Student: The target is a Pcc1-like subunit of the KEOPS complex from Haloarculaceae, or possibly one domain of it. The site lies mostly on strands and loops, and the binder is an antibody Fv.

Target sequence: MSLQATPPTEVSADVSLRVPRGGSETLEAGVAGVLAAVDGVEDVAVDRVTSVRPTWTDIRVDADVSLTLRVDDERNTADGRTELLQAGFGVMAVNCVDVTGDA

Starting binder: VH: QVQLVQSGAEVKKPGASVKVSCKASGYTLTDYDMHWVRQAPGQGLEWMGRIEPYNGETKYAPRLQDRVTMTRDTSTSTVYMELSSLRSEDTAVYYCARLDDFEYKGKRPQDYWGQGTTVTVSS VL: DVVMTQSPLSLPVTLGQPASISCKSSQSLEGGYGTIMLNWFQQRPGQSPRRLIYKASNRDSGVPDRFSGSGSGTDFTLKISRVEAEDVGVYYCMQTNQDPSTFGQGTRLEIK

Co-folded model of the target and the binder:
Amino acid sequence: MSLQATPPTEVSADVSLRVPRGGSETLEAGVAGVLAAVDGVEDVAVDRVTSVRPTWTDIRVDADVSLTLRVDDERNTADGRTELLQAGFGVMAVNCVDVTGDA
Amino acid sequence: QVQLVQSGAEVKKPGASVKVSCKASGYTLTDYDMHWVRQAPGQGLEWMGRIEPYNGETKYAPRLQDRVTMTRDTSTSTVYMELSSLRSEDTAVYYCARLDDFEYKGKRPQDYWGQGTTVTVSS
Amino acid sequence: DVVMTQSPLSLPVTLGQPASISCKSSQSLEGGYGTIMLNWFQQRPGQSPRRLIYKASNRDSGVPDRFSGSGSGTDFTLKISRVEAEDVGVYYCMQTNQDPSTFGQGTRLEIK
Repeated sequence: MSLQATPPTEVSADVSLRVPRGGSETLEAGVAGVLAAVDGVEDVAVDRVTSVRPTWTDIRVDADVSLTLRVDDERNTADGRTELLQAGFGVMAVNCVDVTGDA
Repeated sequence: QVQLVQSGAEVKKPGASVKVSCKASGYTLTDYDMHWVRQAPGQGLEWMGRIEPYNGETKYAPRLQDRVTMTRDTSTSTVYMELSSLRSEDTAVYYCARLDDFEYKGKRPQDYWGQGTTVTVSS
Repeated sequence: DVVMTQSPLSLPVTLGQPASISCKSSQSLEGGYGTIMLNWFQQRPGQSPRRLIYKASNRDSGVPDRFSGSGSGTDFTLKISRVEAEDVGVYYCMQTNQDPSTFGQGTRLEIK
């Protein structure tokens, strides 16, 4: 097996997420967990939490995040990166997806 | 404007089932959870459960979980609550409600309720 | 289940005077991240319920400022600073911190 088919792409994004209500865990870990569950997403860092809205069922969070994407070249476009992240379970909105570096 | 319109009154015998509909308009059904609350004559409010229409997932009050089913049809913007094995104690007004409790884009929340559906269970 | 206990159950009030309704929960309603998962509802005669207060102390959109909520932990209060004729009805507290969500028994407010 080759080392990898597609090089990783570093991106930053503004996201709105539904994070499961949890007791003592940090909110940032919850945000990272939601994004990390998306296939192709790695190394999630929460740069800043900009809004926290606890609800009946979950915590609604707006955050600025940095992460690494491993996606096929065909889908590694501005629209493709946004669509990948928006398809994630618990992801309500994705804005301002910027490539910050290719690894 | 948000509006929740429920199906009409029902009279049922013990042991039957009832299915109440709740048609949502003025917003995208899949963006918000829908709750069902009932009220027996002269009594207080009882939360029955909720459905998350974006994925169809449900959470039911444990007292009712073996008899209640909530479903949605996103193409008609409608949520359904079905209660089976009816008993006289199930005689109540049944409400659907959107009960989001968070501020969004600087706006305070507002709840929305259906008009209620009277279900009468008598032998 | 979290038990919600309201007092009084019947509250006759003179028009124009303040009213106060207590709600106590069998468990803390602290939901994390500085939130309190307690709501207050009003049900006027013959109508669907209407939420007045969310997260213990915040007024819903369109709710008059004569209504206020306070409290934390297990002890909560709804106050009406000056009762008006339209305030007649039953008031419910409701916790949303643990499933199943549960209501208090209701407090019937009447003008005497």

How should I read the comparisons?

Tutor: Every structure and binding outcome here is computed, not measured. HC and LC mark the binder's heavy and light chains, each numbered sequentially; unmarked residues are the target's. Each variant is built on the best design so far, the reference.

Student: How does proline in place of HC Asp33, with aspartate in place of LC Gly32, stack up against the start?

Tutor: It is predicted to be ahead, and becomes the reference. The start has no reliable docking position. Now HC Pro33 in CDR-H1 rests against Arg18 and Thr57, while LC Asp32 in CDR-L1 grazes Pro54. Neither edit can take sole credit.

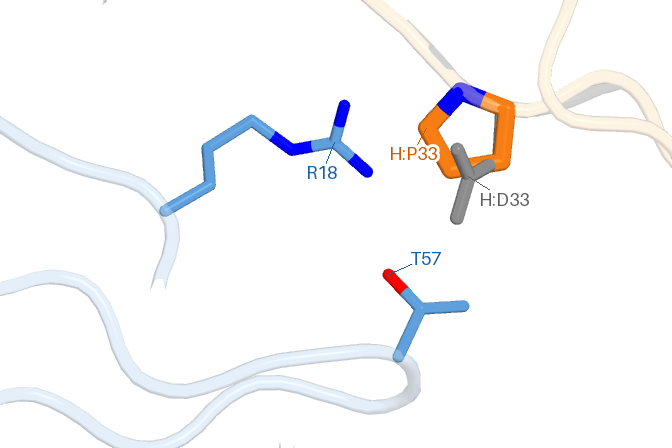
Proline in place of HC Asp33, with the old side chain gray, the new one orange, and target residues Arg18 and Thr57 blue. In every panel, a dashed line is a polar contact in that particular model; the description keeps to bonds found in a majority of the models.

Student: With tryptophan in place of HC Tyr104, does the binder hold on differently?

Tutor: Yes, its predicted hold is far weaker. This CDR-H3 tyrosine has no consistent target contact in the reference, so contacts don't explain why the variant cannot be placed confidently.

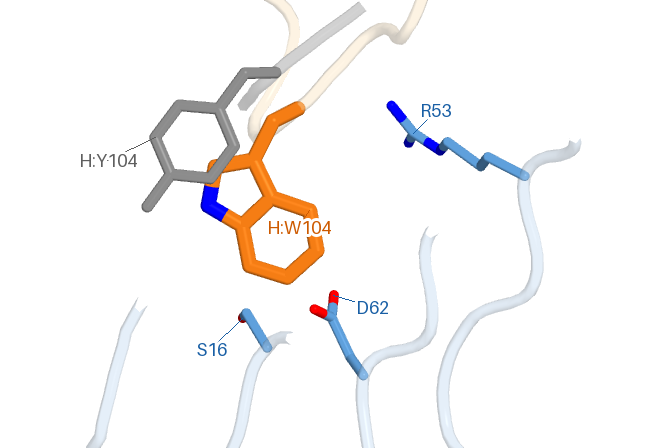
Tryptophan in place of HC Tyr104, with target Ser16, Arg53 and Asp62.

Student: What do aspartate in place of HC Glu103 and glutamate in place of LC Met37 do to the interaction?

Tutor: They loosen the modelled interaction greatly, leaving no dependable pose. HC Glu103 in CDR-H3 only brushes Arg53, whereas LC Met37 in CDR-L1 lies against Pro54 and Thr55. A charge may suit that packing poorly, but either edit could be responsible.

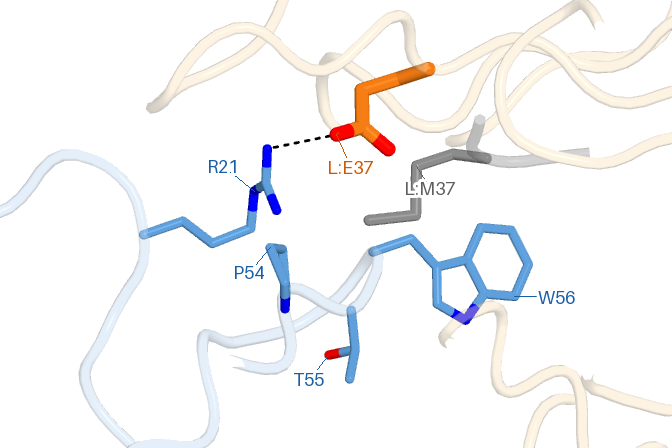
Glutamate in place of LC Met37, with target Pro54, Thr55 and Trp56.

Student: Imagine arginine in place of HC Asp101 and valine in place of LC Ser101. How would affinity compare?

Tutor: Predicted affinity is far lower, and the docking uncertain. In the reference, HC Asp101 in CDR-H3 touches Thr55 and Trp56 and hydrogen-bonds to the latter's backbone. LC Ser101 in CDR-L3 also touches and hydrogen-bonds to Trp56, so both edits alter that tryptophan's surroundings.

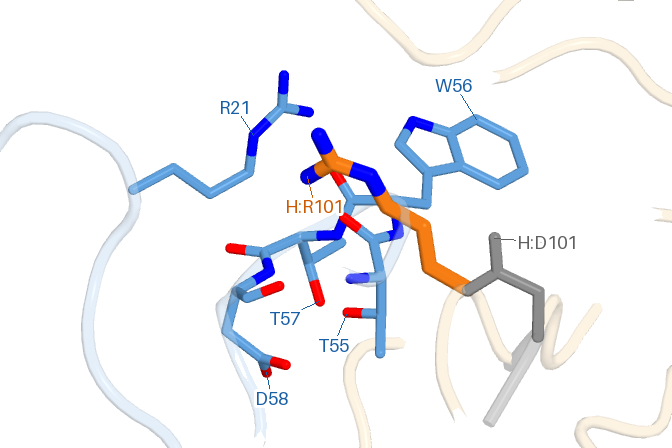
Arginine in place of HC Asp101, with target Thr55, Trp56 and Thr57.

Student: Where does glutamate in place of HC Asp31, with alanine in place of LC Ser101, stand?

Tutor: Ahead on predicted binding, so both edits are kept. HC residue 31 in CDR-H1 still skims Arg18 but no longer Met92. The alanine stays against Trp56 without serine's hydrogen bond, suggesting that bond is dispensable, though the edits' effects can't be separated.

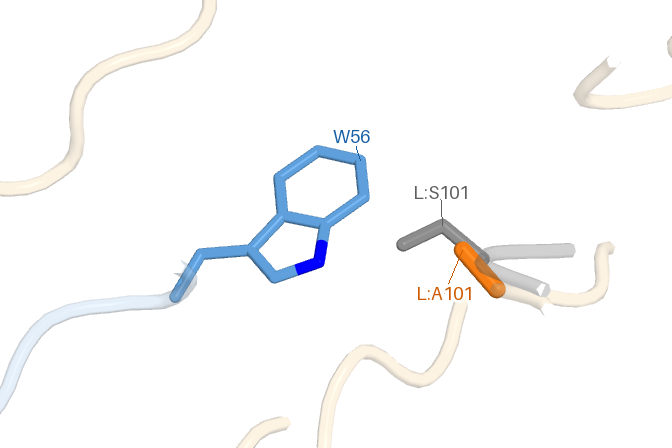
Alanine in place of LC Ser101, with target Trp56.

Student: Does serine in place of HC Asp101 change the hold?

Tutor: Yes, the binder is expected to lose much of it, and finds no convincing pose. Serine is shorter and uncharged, and probably cannot reproduce aspartate's fit against Thr55 and bond to the Trp56 backbone.

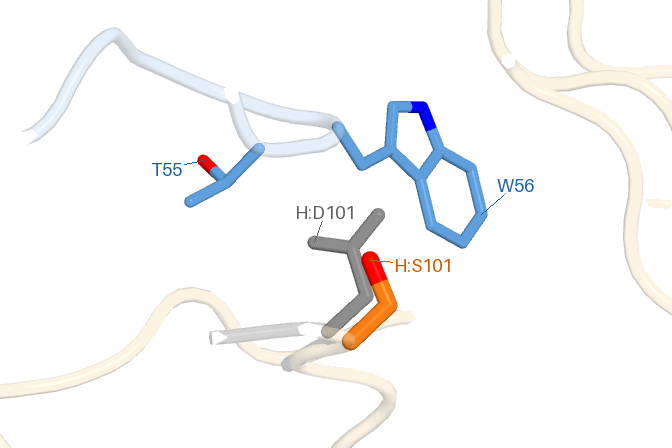
Serine in place of HC Asp101, with target Thr55 and Trp56.

Student: What does leucine in place of LC Met94 do?

Tutor: It tightens the predicted interaction and joins the reference. Both side chains meet Trp56 from CDR-L3, so the contacts alone give no reason. Perhaps the less flexible leucine fits the ring better.

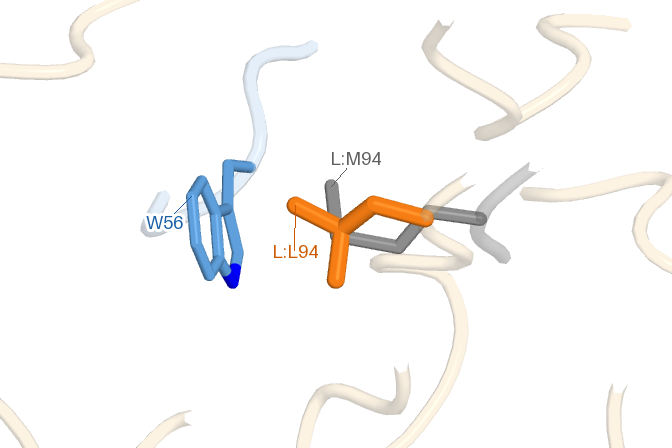
Leucine in place of LC Met94, with target Trp56.

Student: Suppose the only difference is isoleucine in place of LC Thr96. What of affinity?

Tutor: It is computed to be much lower, with no trustworthy pose. This CDR-L3 threonine sits against Trp56 while its backbone hydrogen-bonds to Arg21. The larger isoleucine may crowd that spot.

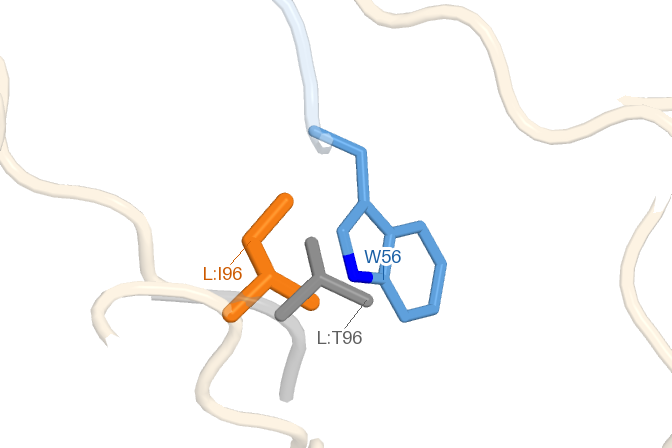
Isoleucine in place of LC Thr96, with target Trp56.

Student: How does lysine in place of HC Asp101 compare?

Tutor: Far behind in predicted binding, with its placement unresolved. Aspartate nestles against Thr55 and Trp56, presumably accepting a hydrogen bond from the backbone, which lysine's positively charged tip cannot do.

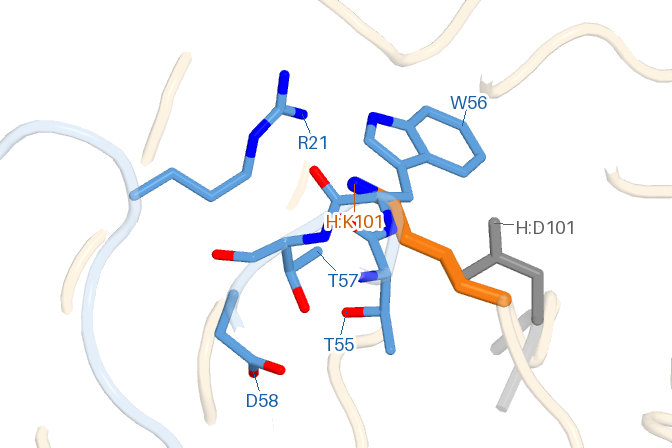
Lysine in place of HC Asp101, with target Thr55, Trp56 and Asp58.

Student: If we put glutamate in place of HC Asp100, is the grip different?

Tutor: Yes, the modelled grip weakens. The CDR-H3 aspartate forms a salt bridge with Arg60, whereas glutamate keeps no stable contact, although LC Tyr33 picks up Ile59. The charge is unchanged, so length seems to matter.

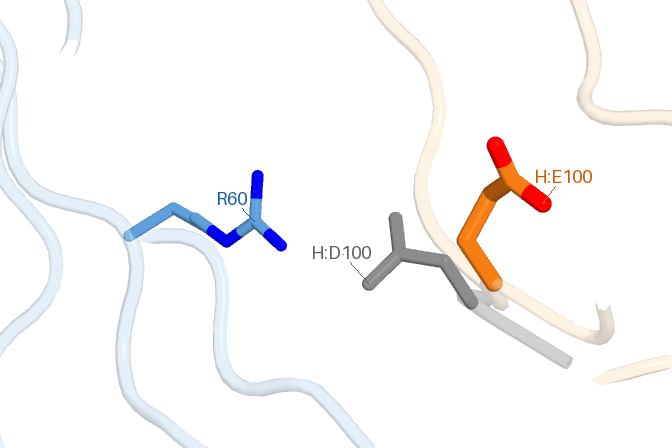
Glutamate in place of HC Asp100, with target Arg60.

Student: Say what aspartate in place of HC Tyr54 does.

Tutor: Nothing notable to predicted binding, and the reference keeps tyrosine. From CDR-H2, tyrosine covers Gly88 and Phe89 and hydrogen-bonds to the backbones of Ala87 and Phe89. Aspartate retains only the packing against Phe89. The contacts don't explain why that costs so little.

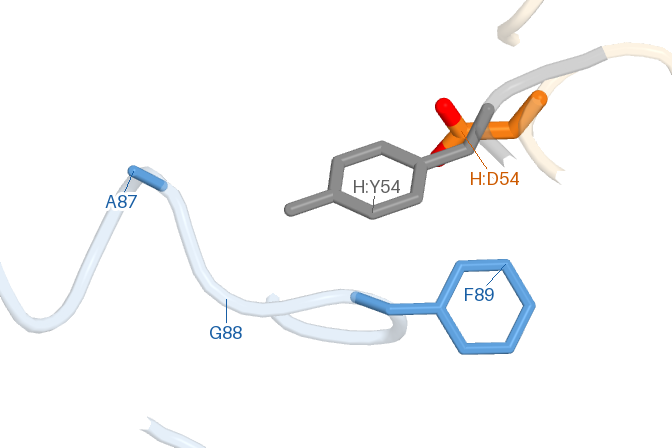
Aspartate in place of HC Tyr54, with target Ala87, Gly88 and Phe89.

Student: Picture aspartate in place of LC Thr35 and tyrosine in place of LC Thr96. How would affinity compare?

Tutor: Expected affinity is far lower, and no clear pose emerges. LC Thr35 in CDR-L1 touches Pro54, and LC Thr96 touches Trp56 and bonds to Arg21. New charge, new bulk or both could be to blame.

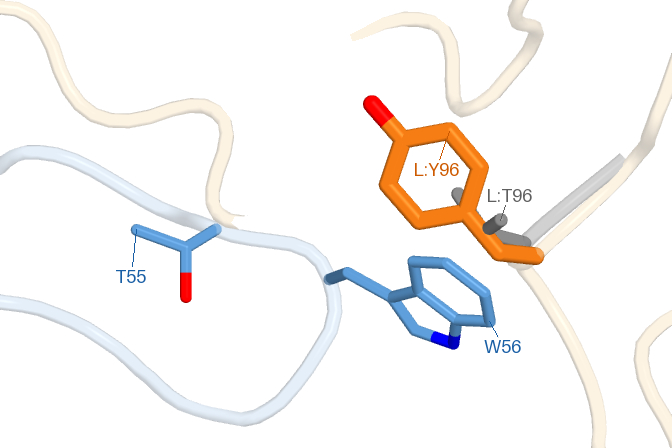
Tyrosine in place of LC Thr96, with target Thr55 and Trp56.

Student: How does glycine in place of HC Glu52, with tyrosine in place of HC Asp101, measure up?

Tutor: It is predicted to fall far behind, without reliable docking. Glycine removes a CDR-H2 side chain that salt-bridges Arg18 and leans on Phe89. The aspartate bonded to the Trp56 backbone goes too, so glycine's own cost is unknown.

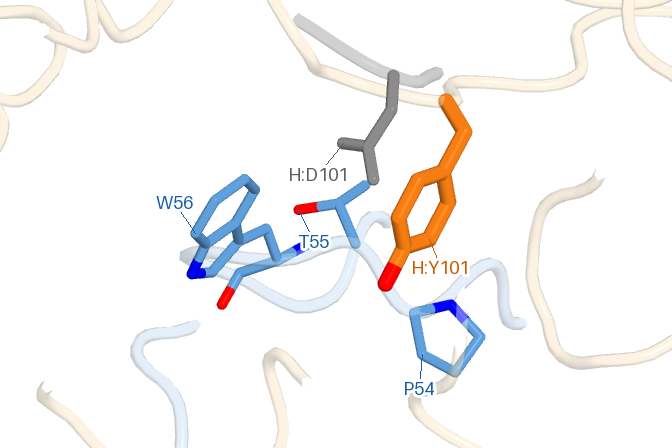
Tyrosine in place of HC Asp101, with target Pro54, Thr55 and Trp56.

Student: Do valine in place of LC Tyr33 and serine in place of LC Thr96 alter the hold?

Tutor: Yes, the computed hold drops sharply and the pose becomes doubtful. LC Tyr33 in CDR-L1 lies on Val52 and Pro54, and LC Thr96 on Trp56. Both replacements are smaller and may leave gaps.

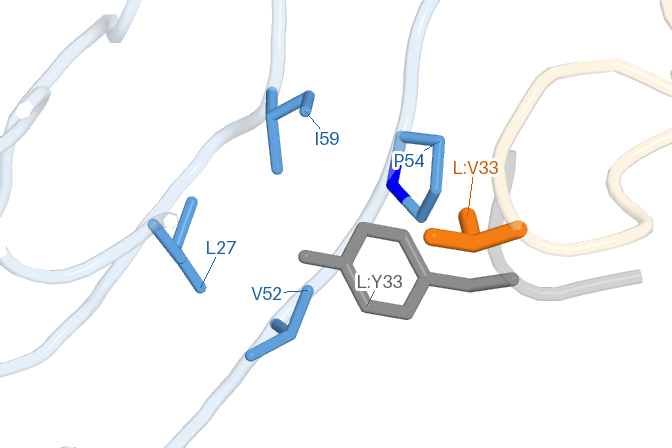
Valine in place of LC Tyr33, with target Val52, Pro54 and Ile59.

Student: What does aspartate in place of HC Phe102 do to the interaction?

Tutor: It is predicted to tighten it, and is carried forward. The CDR-H3 phenylalanine rests against Arg53, Thr55 and Arg60. Aspartate still packs with the last two and forms salt bridges with both arginines. Elsewhere, LC Asp32 settles against Pro54, while LC Thr96 and LC Asn97 lose hydrogen bonds to Arg21. Charge pairing plausibly outweighs those losses.

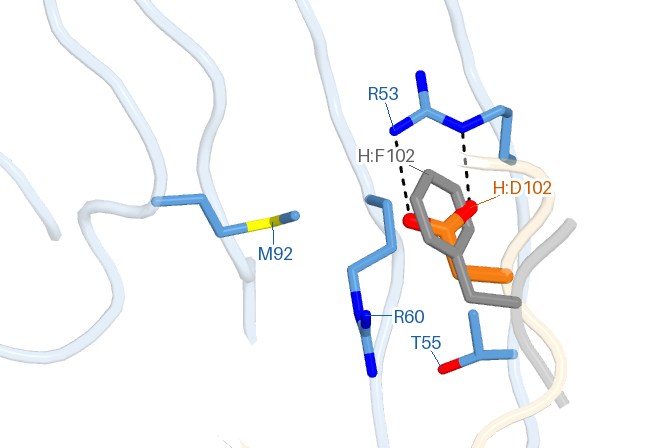
Aspartate in place of HC Phe102, with target Arg53, Thr55 and Arg60.

Student: Imagine just methionine in place of LC Ala101. Where is affinity then?

Tutor: Lower than the reference's, by prediction. Either residue touches Trp56. With methionine, HC Asp101 and LC Asn39 gain hydrogen bonds to Trp56, but framework residue HC Trp47 loses contact with it, and LC Asp32 leaves Pro54. The longer side chain may shift how the tryptophan sits.

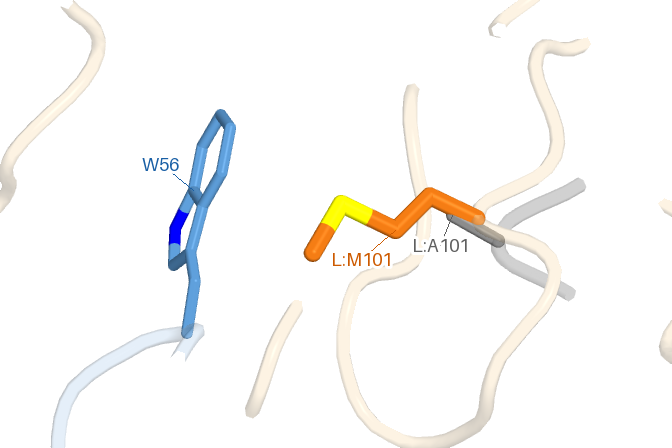
Methionine in place of LC Ala101, with target Trp56.

Student: How do methionines in place of HC His35 and HC Tyr104 stack up?

Tutor: Behind on computed binding. HC residue 35 in CDR-H1 meets Trp56 either way. HC Tyr104 by now lies against Ser16 and Met92, whereas its replacement merely grazes Arg53. Arg18 gains hydrogen bonds to the CDR-H1 backbone but loses HC Pro33 and its salt bridge with HC Glu52, and Trp56 trades HC Trp47 for HC Pro33. Either edit could drive this rearrangement.

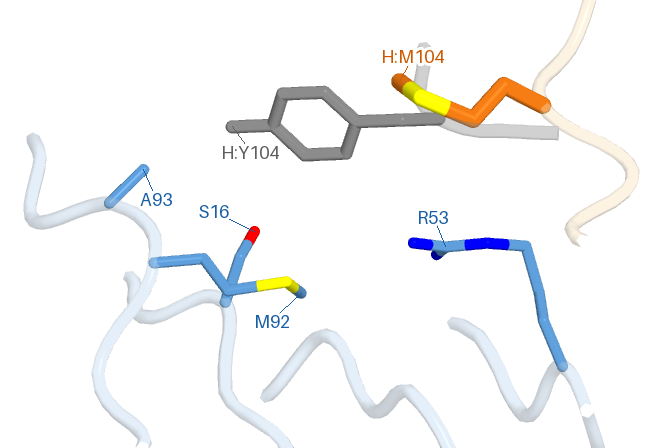
Methionine in place of HC Tyr104, with target Ser16, Arg53 and Met92.

Student: With isoleucine in place of HC Asp101, does the binder hold on differently?

Tutor: Yes, far less well in the prediction. Isoleucine touches Pro54 and Thr55 but lacks the bond to the Trp56 backbone. LC Tyr33 gains Ile59, while HC Pro33 loses Arg18 and HC Tyr54 loses Ala87 and Gly88. Nonpolar packing apparently cannot substitute for aspartate's hydrogen bond.

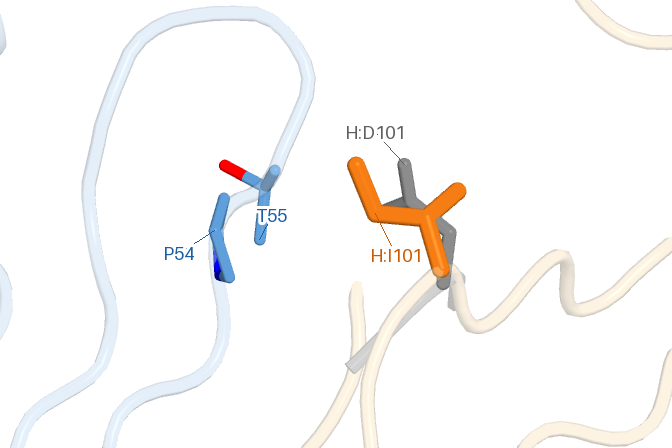
Isoleucine in place of HC Asp101, with target Pro54 and Thr55.

Student: Which design is best overall?

Tutor: The one carrying HC Glu31, HC Pro33, HC Asp102, LC Asp32, LC Leu94 and LC Ala101. It is predicted to bind far better than the start, with a confidently modelled interface.

Its sequence: VH: QVQLVQSGAEVKKPGASVKVSCKASGYTLTEYPMHWVRQAPGQGLEWMGRIEPYNGETKYAPRLQDRVTMTRDTSTSTVYMELSSLRSEDTAVYYCARLDDDEYKGKRPQDYWGQGTTVTVSS VL: DVVMTQSPLSLPVTLGQPASISCKSSQSLEGDYGTIMLNWFQQRPGQSPRRLIYKASNRDSGVPDRFSGSGSGTDFTLKISRVEAEDVGVYYCLQTNQDPATFGQGTRLEIK

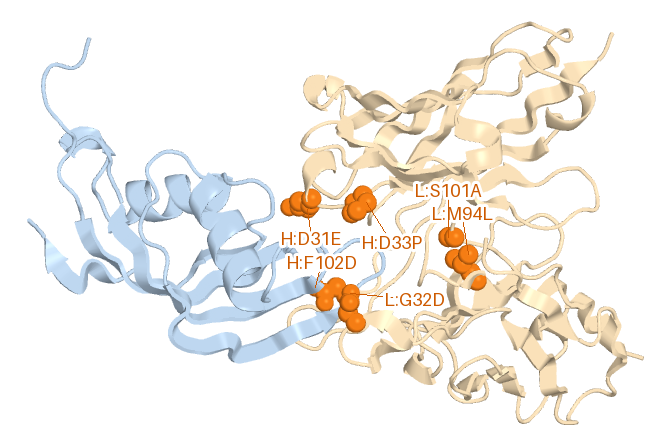
The whole final complex, with the target pale blue, the binder pale orange, and side chains that differ from the start as orange spheres.

Student: So what does this target want from a binder?

Tutor: The predictions favor a close fit around Trp56, lined by HC His35, HC Trp47, HC Leu99, LC Leu94, LC Thr96 and a small LC Ala101. Next to it, LC Tyr33, LC Thr35 and LC Met37 cover Pro54 and Thr55.

They also favor short acidic side chains in CDR-H3: HC Asp100 for Arg60, HC Asp101 for the Trp56 backbone, and HC Asp102 for Arg53 and Arg60. HC Pro33 and HC Glu52 engage Arg18, though neither is tested alone, and HC position 54 accepts tyrosine or aspartate.

They argue against replacing HC Asp101, lengthening HC Asp100, enlarging HC Tyr104, or adding bulk beside Trp56 at LC positions 96 and 101.